# Nanobody design against an FeS cluster biogenesis domain-containing protein

The target is an FeS cluster biogenesis domain-containing protein.

Target sequence: MFSISSKAAEKAKMILKQEGKEGWGLRIFSAEGYCSPSFGLDIDENPQEGDEVVEKDGLRVFMDKQTFDLLSELELDYYEDEEQEGFILKGPMPSCGPGCGGSCGV

Starting nanobody, numbered sequentially along the chain: EVQLVESGGGLVQAGGSLRLSCAASGFTVSSNNMGWYRQAPGKQRVVVASIDTGGRTEYPDSVKGRFTISRDNAKNTVYLQMNSLKPEDTAVYYCAKIAEDPYLFDHWGQGTQVTVSS

Structure prediction before any mutation:
Amino acid sequence: MFSISSKAAEKAKMILKQEGKEGWGLRIFSAEGYCSPSFGLDIDENPQEGDEVVEKDGLRVFMDKQTFDLLSELELDYYEDEEQEGFILKGPMPSCGPGCGGSCGV
Amino acid sequence: EVQLVESGGGLVQAGGSLRLSCAASGFTVSSNNMGWYRQAPGKQRVVVASIDTGGRTEYPDSVKGRFTISRDNAKNTVYLQMNSLKPEDTAVYYCAKIAEDPYLFDHWGQGTQVTVSS
């Protein structure tokens, strides 16, 4: 089941407040790539019809059903090191294997 | 901070051409996999061109022969040349920095609208 870490929720709320969008949520979307799905983050005020909504510490995260299924068993977290910081997905990620829909390039 | 800024979109007649630009900052284009995606209203965002660190390109059959991705490493910029445009190419086009690690989110620009009229 998709989950959100406390650190990710805290950082997301801080970013939304800095943008003047306190009370908004994050949107995780999936995109059709060559070998595996790609994921992106966006900011959205309200869920769209048919969205799944996951809430942690007052943060709402919106995603469509397809994206929700892809993220099952993953956790949204936030990482920081000396060079970079940002949101990350943790957990057992599906790999591009024999079942890839199209041909995989190198 | 990673930033991607697309430009070059607009309204064009079917059969026409457009060149999209993606100005990148906060990372080196030549050291990363880059791509162009598009999203039509109500549709999922899909890849239409990619270029890897070695310069290899890939395109889906729907645009192969019409679209060309390229990069200018000195300007840290990625381009999408779109020829023989069709109304079905109408979409918002996004430049993306494609993460090698599947646990990382890709980075996306704000998008540029391309509208192809018949």

All structures and binding effects here are computed predictions, and experiments might show something different.

## CDR3 and the neighbouring CDR2

The first variant is F105L+D106W, in the binder's CDR3. F105 sits among target F39, G40, L41, L76 and F87 through L89, while D106 hydrogen-bonds to target S38 and pairs backbones with target F39. The predicted outcome is a loss of affinity. No reliable pose emerges, so the cause is uncertain, though leucine may underfill the hydrophobic pocket. The starting design remains the parent.

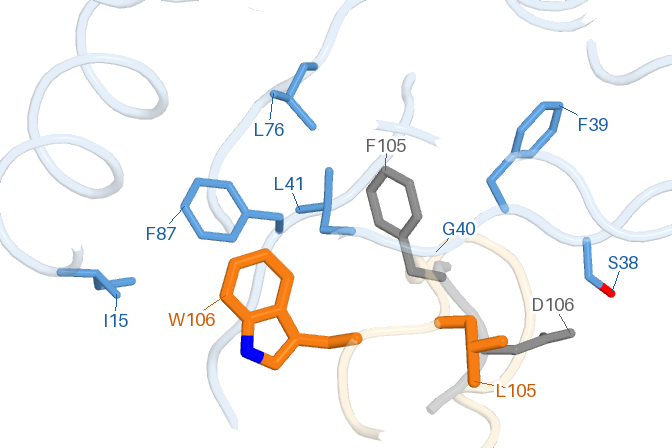
F105L+D106W near target S38, F39, L41 and F87, with old side chains gray, new ones orange and target residues blue. Dashes in these pictures mark polar contacts in a single prediction; some don't hold up in repeat predictions, and the text doesn't count them.

S50L+Y103L changes a CDR2 serine with no stable target contact and a CDR3 tyrosine that touches target I88, L89 and M93 and hydrogen-bonds to the L89 and G91 backbones. When the pair enters the parent, predicted binding improves, and both mutations are carried forward. L50 reaches target Y34 and V106. L103 keeps the backbone bond to target L89 and lies against L74, L89, M93 and P94. Better hydrophobic packing at either site could explain the gain.

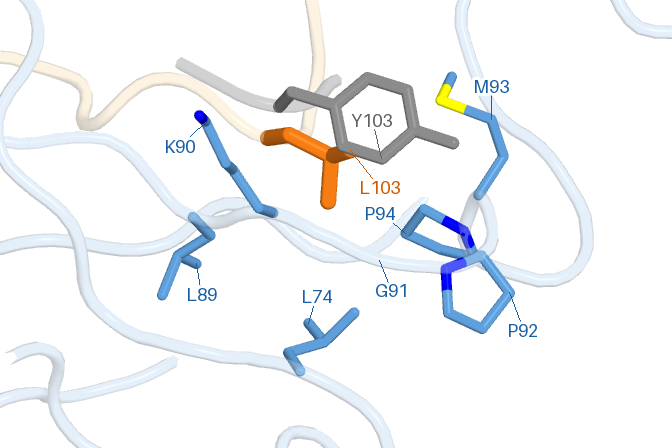
Y103L among target L74, L89, M93 and P94.

P102Y replaces a CDR3 proline resting on target M93 and P94. Under this mutation, the interface is expected to become much weaker. The binder can no longer be placed with confidence. Proline may hold the loop in shape, or the site may lack room for tyrosine.

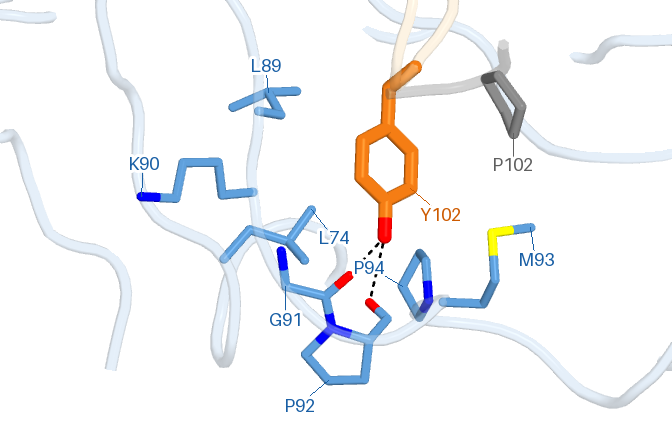
P102Y near target P92, M93 and P94.

E58Y+L104V alters a CDR2 contact with target Y34 and a CDR3 contact with target I88. The outcome is a predicted gain in binding, making this the parent. Both new residues keep the same partners, while binder Q44 and V47 lose their packing against target A31 and Y34, respectively. An aromatic neighbour may suit target Y34 better than a carboxylate does, but the two mutations' effects cannot be separated.

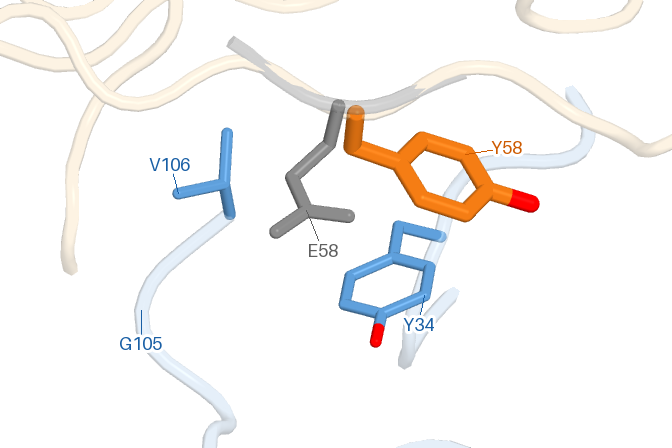
E58Y with target Y34, G105 and V106.

V104S puts a small polar residue in place of the valine lying against target I88. Owing to this mutation, the modelled complex strengthens, and the variant becomes the parent. Serine only grazes target I88, so the contacts do not explain the gain. It may be better solvated or suit the loop's conformation.

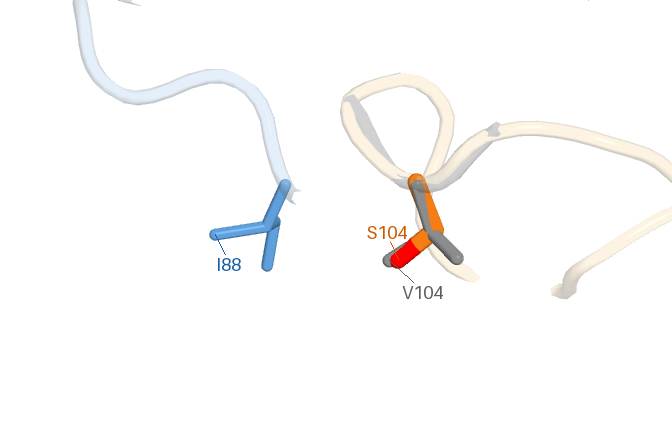
V104S beside target I88.

D101N+L103P changes a CDR3 aspartate that skims target I88 and M93, along with the leucine backbone-bonded to target L89. Predicted affinity is greatly diminished versus the parent. N101 makes no lasting contact, P103 retains only target P94, and binder P102 leaves target M93. Proline lacks an amide hydrogen and restricts the backbone, which probably accounts for the loss of the bond to target L89.

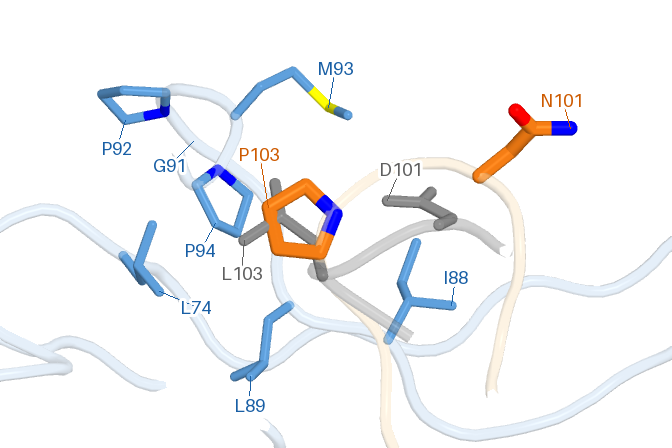
D101N+L103P near target I88, L89, M93 and P94.

## The contacts around target Y34, V106 and L89

Y58E+I98G replaces the tyrosine against target Y34 and a CDR3 isoleucine that just reaches target G105 and V106. The prediction is a large loss of affinity, with no dependable pose to interpret. Removing the aromatic ring may matter, and glycine could loosen CDR3.

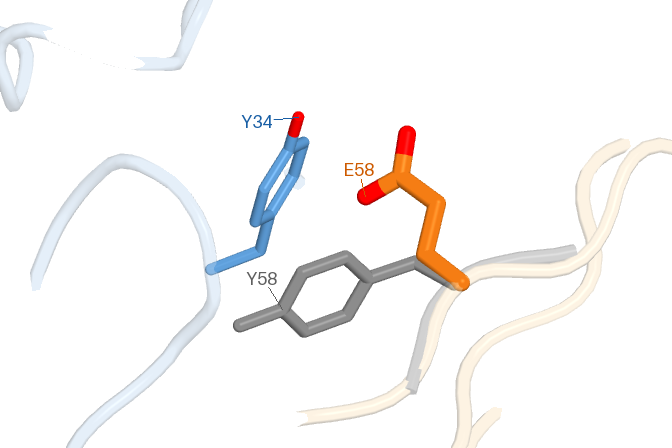
Y58E beside target Y34, with the variant overlaid on the parent's pose.

Y58E+L103P changes the same contact with target Y34, plus the leucine against target L74, L89, M93 and P94. When both enter the parent, computed binding declines sharply. E58 still touches target Y34, and P103 meets target L74, L89, G91 and M93. However, the backbone bond to target L89 disappears, as does the bond from binder Y37 to target S38. Packing alone seems a poor substitute for these bonds, although E58 may share the blame.

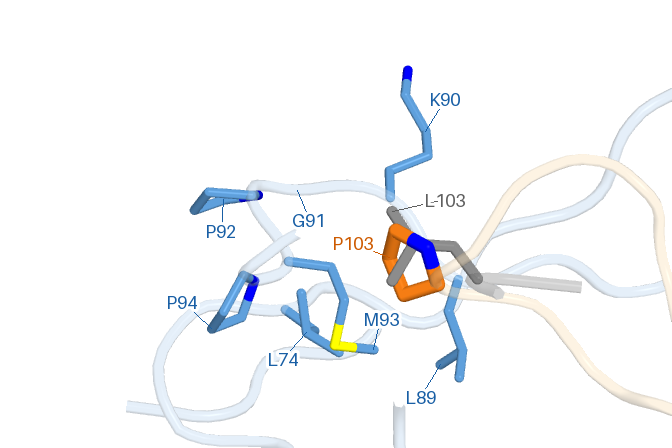
L103P among target L74, L89, G91 and M93.

N33M+F105W alters a CDR1 asparagine that brushes target V106 and the pocket phenylalanine, which in this parent also reaches target I28. With these mutations, the interface is predicted to become far weaker. M33 packs against target V106, while W105 keeps most pocket contacts and hydrogen-bonds to the target F87 backbone. Binder L103, however, loses both its bond and its packing with target L89, suggesting that the larger ring displaces the adjoining loop.

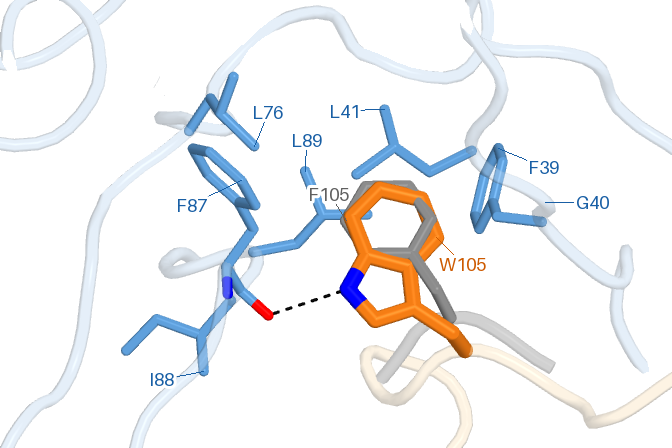
F105W among target F39, L41, L76, F87 and L89.

L50S+D106N removes the leucine touching target Y34 and V106 and neutralizes the aspartate bonded to target S38 and F39. The result is no real change in predicted binding, and the parent stays. S50 has no consistent partner, whereas N106 preserves both bonds. Neither the leucine nor the charge appears essential, unless the two changes offset each other.

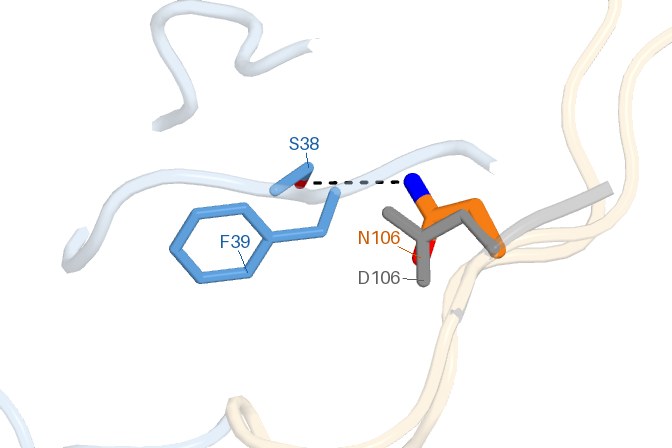
D106N beside target S38 and F39.

## The CDR3 tip near target M93 and P94

L103Y+S104V restores two earlier residues, replacing the leucine paired with target L89 and the serine near target I88. Owing to the pair, the modelled complex weakens greatly. Y103 keeps the bond to target L89 and adds one to the P92 backbone, and V104 packs against target I88. Yet binder positions 102 and 103 both lose target M93. That may be costly, and valine has already fared worse than serine at 104.

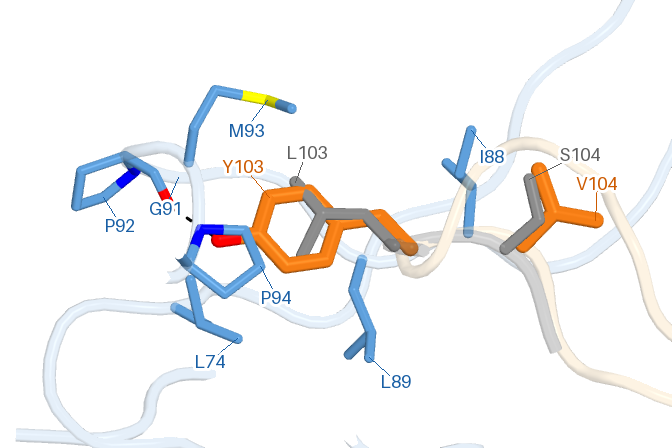
L103Y+S104V near target I88, L89, P92 and M93.

Y58I+P102F replaces the ring against target Y34 and the proline touching target M93, P94 and G105. Expected affinity falls far below the parent's. No trustworthy pose is available, but the result echoes P102Y, consistent with an aromatic residue being unsuitable at 102.

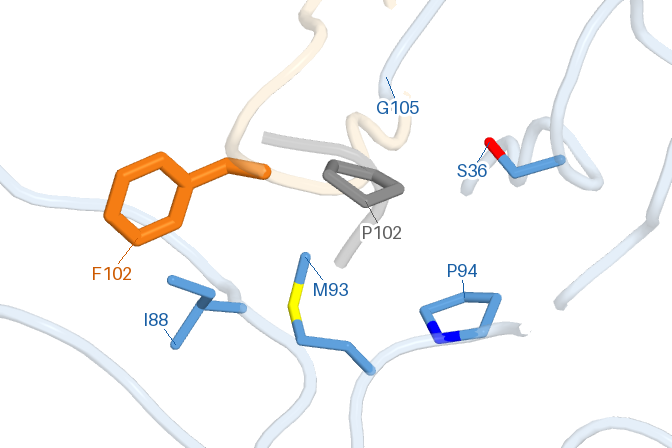
P102F near target M93, P94 and G105, with the variant overlaid on the parent's pose.

L50F+D101F introduces phenylalanines where leucine meets target Y34 and V106 and aspartate lightly contacts target I88 and M93. The predicted outcome is a steep loss of affinity. The binding geometry is unresolved, so crowding by either ring is only a possible explanation.

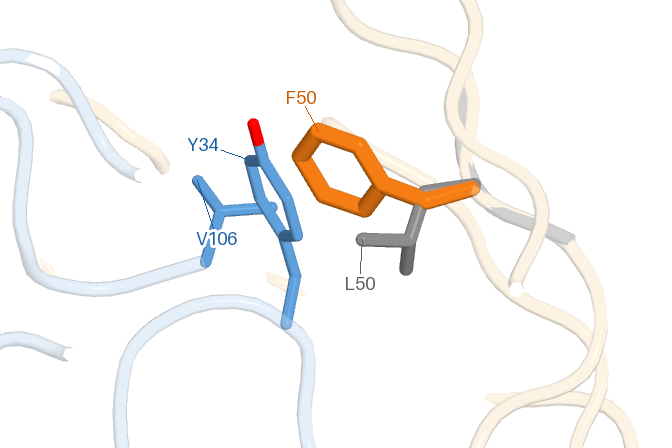
L50F near target Y34 and V106, with the variant overlaid on the parent's pose.

P102R+L103V changes both binder residues that cover target M93 and P94. When they are introduced, predicted binding drops heavily. R102 only skims target S36 and M93, and V103 keeps its backbone bond to target L89 but loses its packing. Binder Y37 and W108 also lose target S38. The backbone bond apparently needs support from well-fitted side chains.

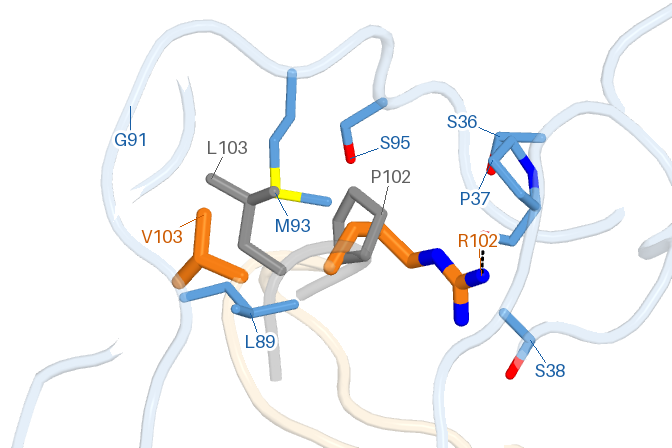
P102R+L103V near target S36, L89 and M93.

## The strand edge at target S38 and F39

Y58E+D106H replaces the tyrosine on target Y34 and the aspartate bonded to target S38 and F39. Computed affinity is much diminished relative to the parent. H106 keeps both bonds and E58 gains one to target Y34, but binder F105 loses target I28 and binder W108 loses target S38. Histidine may disturb nearby packing, and the new bond may not make up for the missing tyrosine ring.

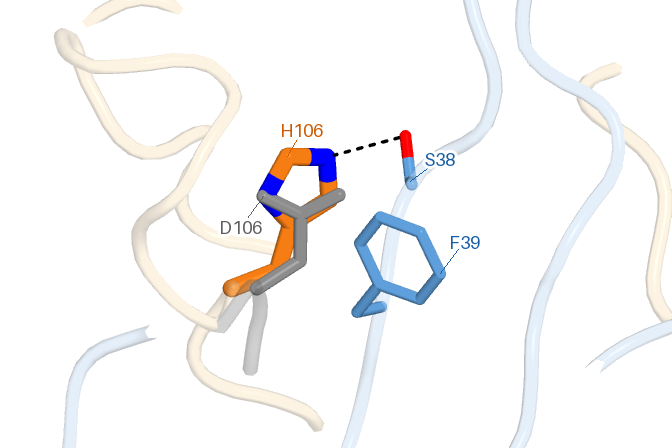
D106H beside target S38 and F39.

L50I+D106H combines the same change at the strand edge with replacement of the leucine spanning target Y34 and V106. Under this pair, the interface is expected to become weaker. I50 touches only target V106. H106 again keeps its bonds, while binder W108 loses target S38 and binder Q44 loses its bond to target Q66. The milder decline than with Y58E+D106H fits a useful role for Y58, though histidine's own effect is not isolated.

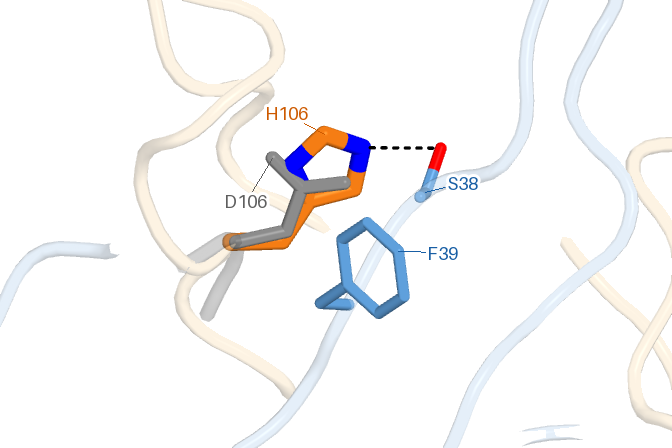
D106H with target S38 and F39.

## The whole interface

The best design carries S50L+E58Y+Y103L+L104S. It is predicted to bind far better than the starting nanobody, and its interface is modelled with confidence.

Final sequence: EVQLVESGGGLVQAGGSLRLSCAASGFTVSSNNMGWYRQAPGKQRVVVALIDTGGRTYYPDSVKGRFTISRDNAKNTVYLQMNSLKPEDTAVYYCAKIAEDPLSFDHWGQGTQVTVSS

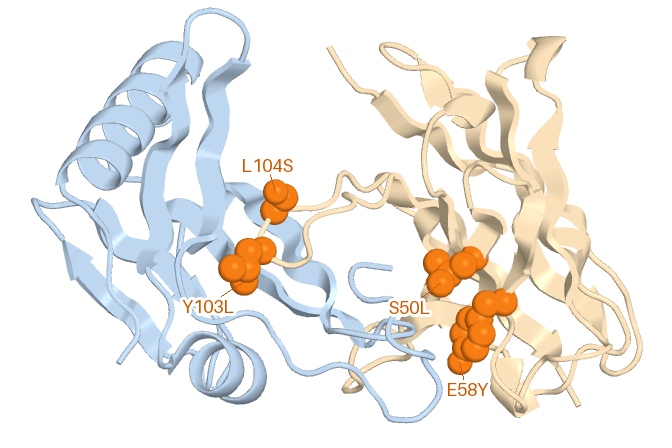
The final complex, with the target pale blue, the binder pale orange and side chains that differ from the start as orange spheres.

The predictions favor a CDR3 that combines backbone pairing with closely fitted hydrophobic side chains. Binder P102 and L103 cover target M93 and P94, L103 bonds to target L89, and F105 fills the pocket around target F39, L41 and F87. Binder position 104 does better with serine than valine. At 106, aspartate or apparently asparagine serves to bond with target S38 and F39.

Outside CDR3, the predictions lean toward tyrosine at binder position 58, against target Y34. Leucine fits at 50 but may be dispensable. The binder's framework residues Y37, Q44 through V47 and W108 hold the target around F29 through G33 and S38, and alternatives there are untested.

The clearest change to avoid is tyrosine at binder position 102. Evidence from paired mutations also argues against phenylalanine or arginine there, proline at 103, resizing F105, bulky rings at 106, and giving up Y58. Extra hydrogen bonds do not rescue predicted affinity in the variants that lose packing around the CDR3 tip or the pocket.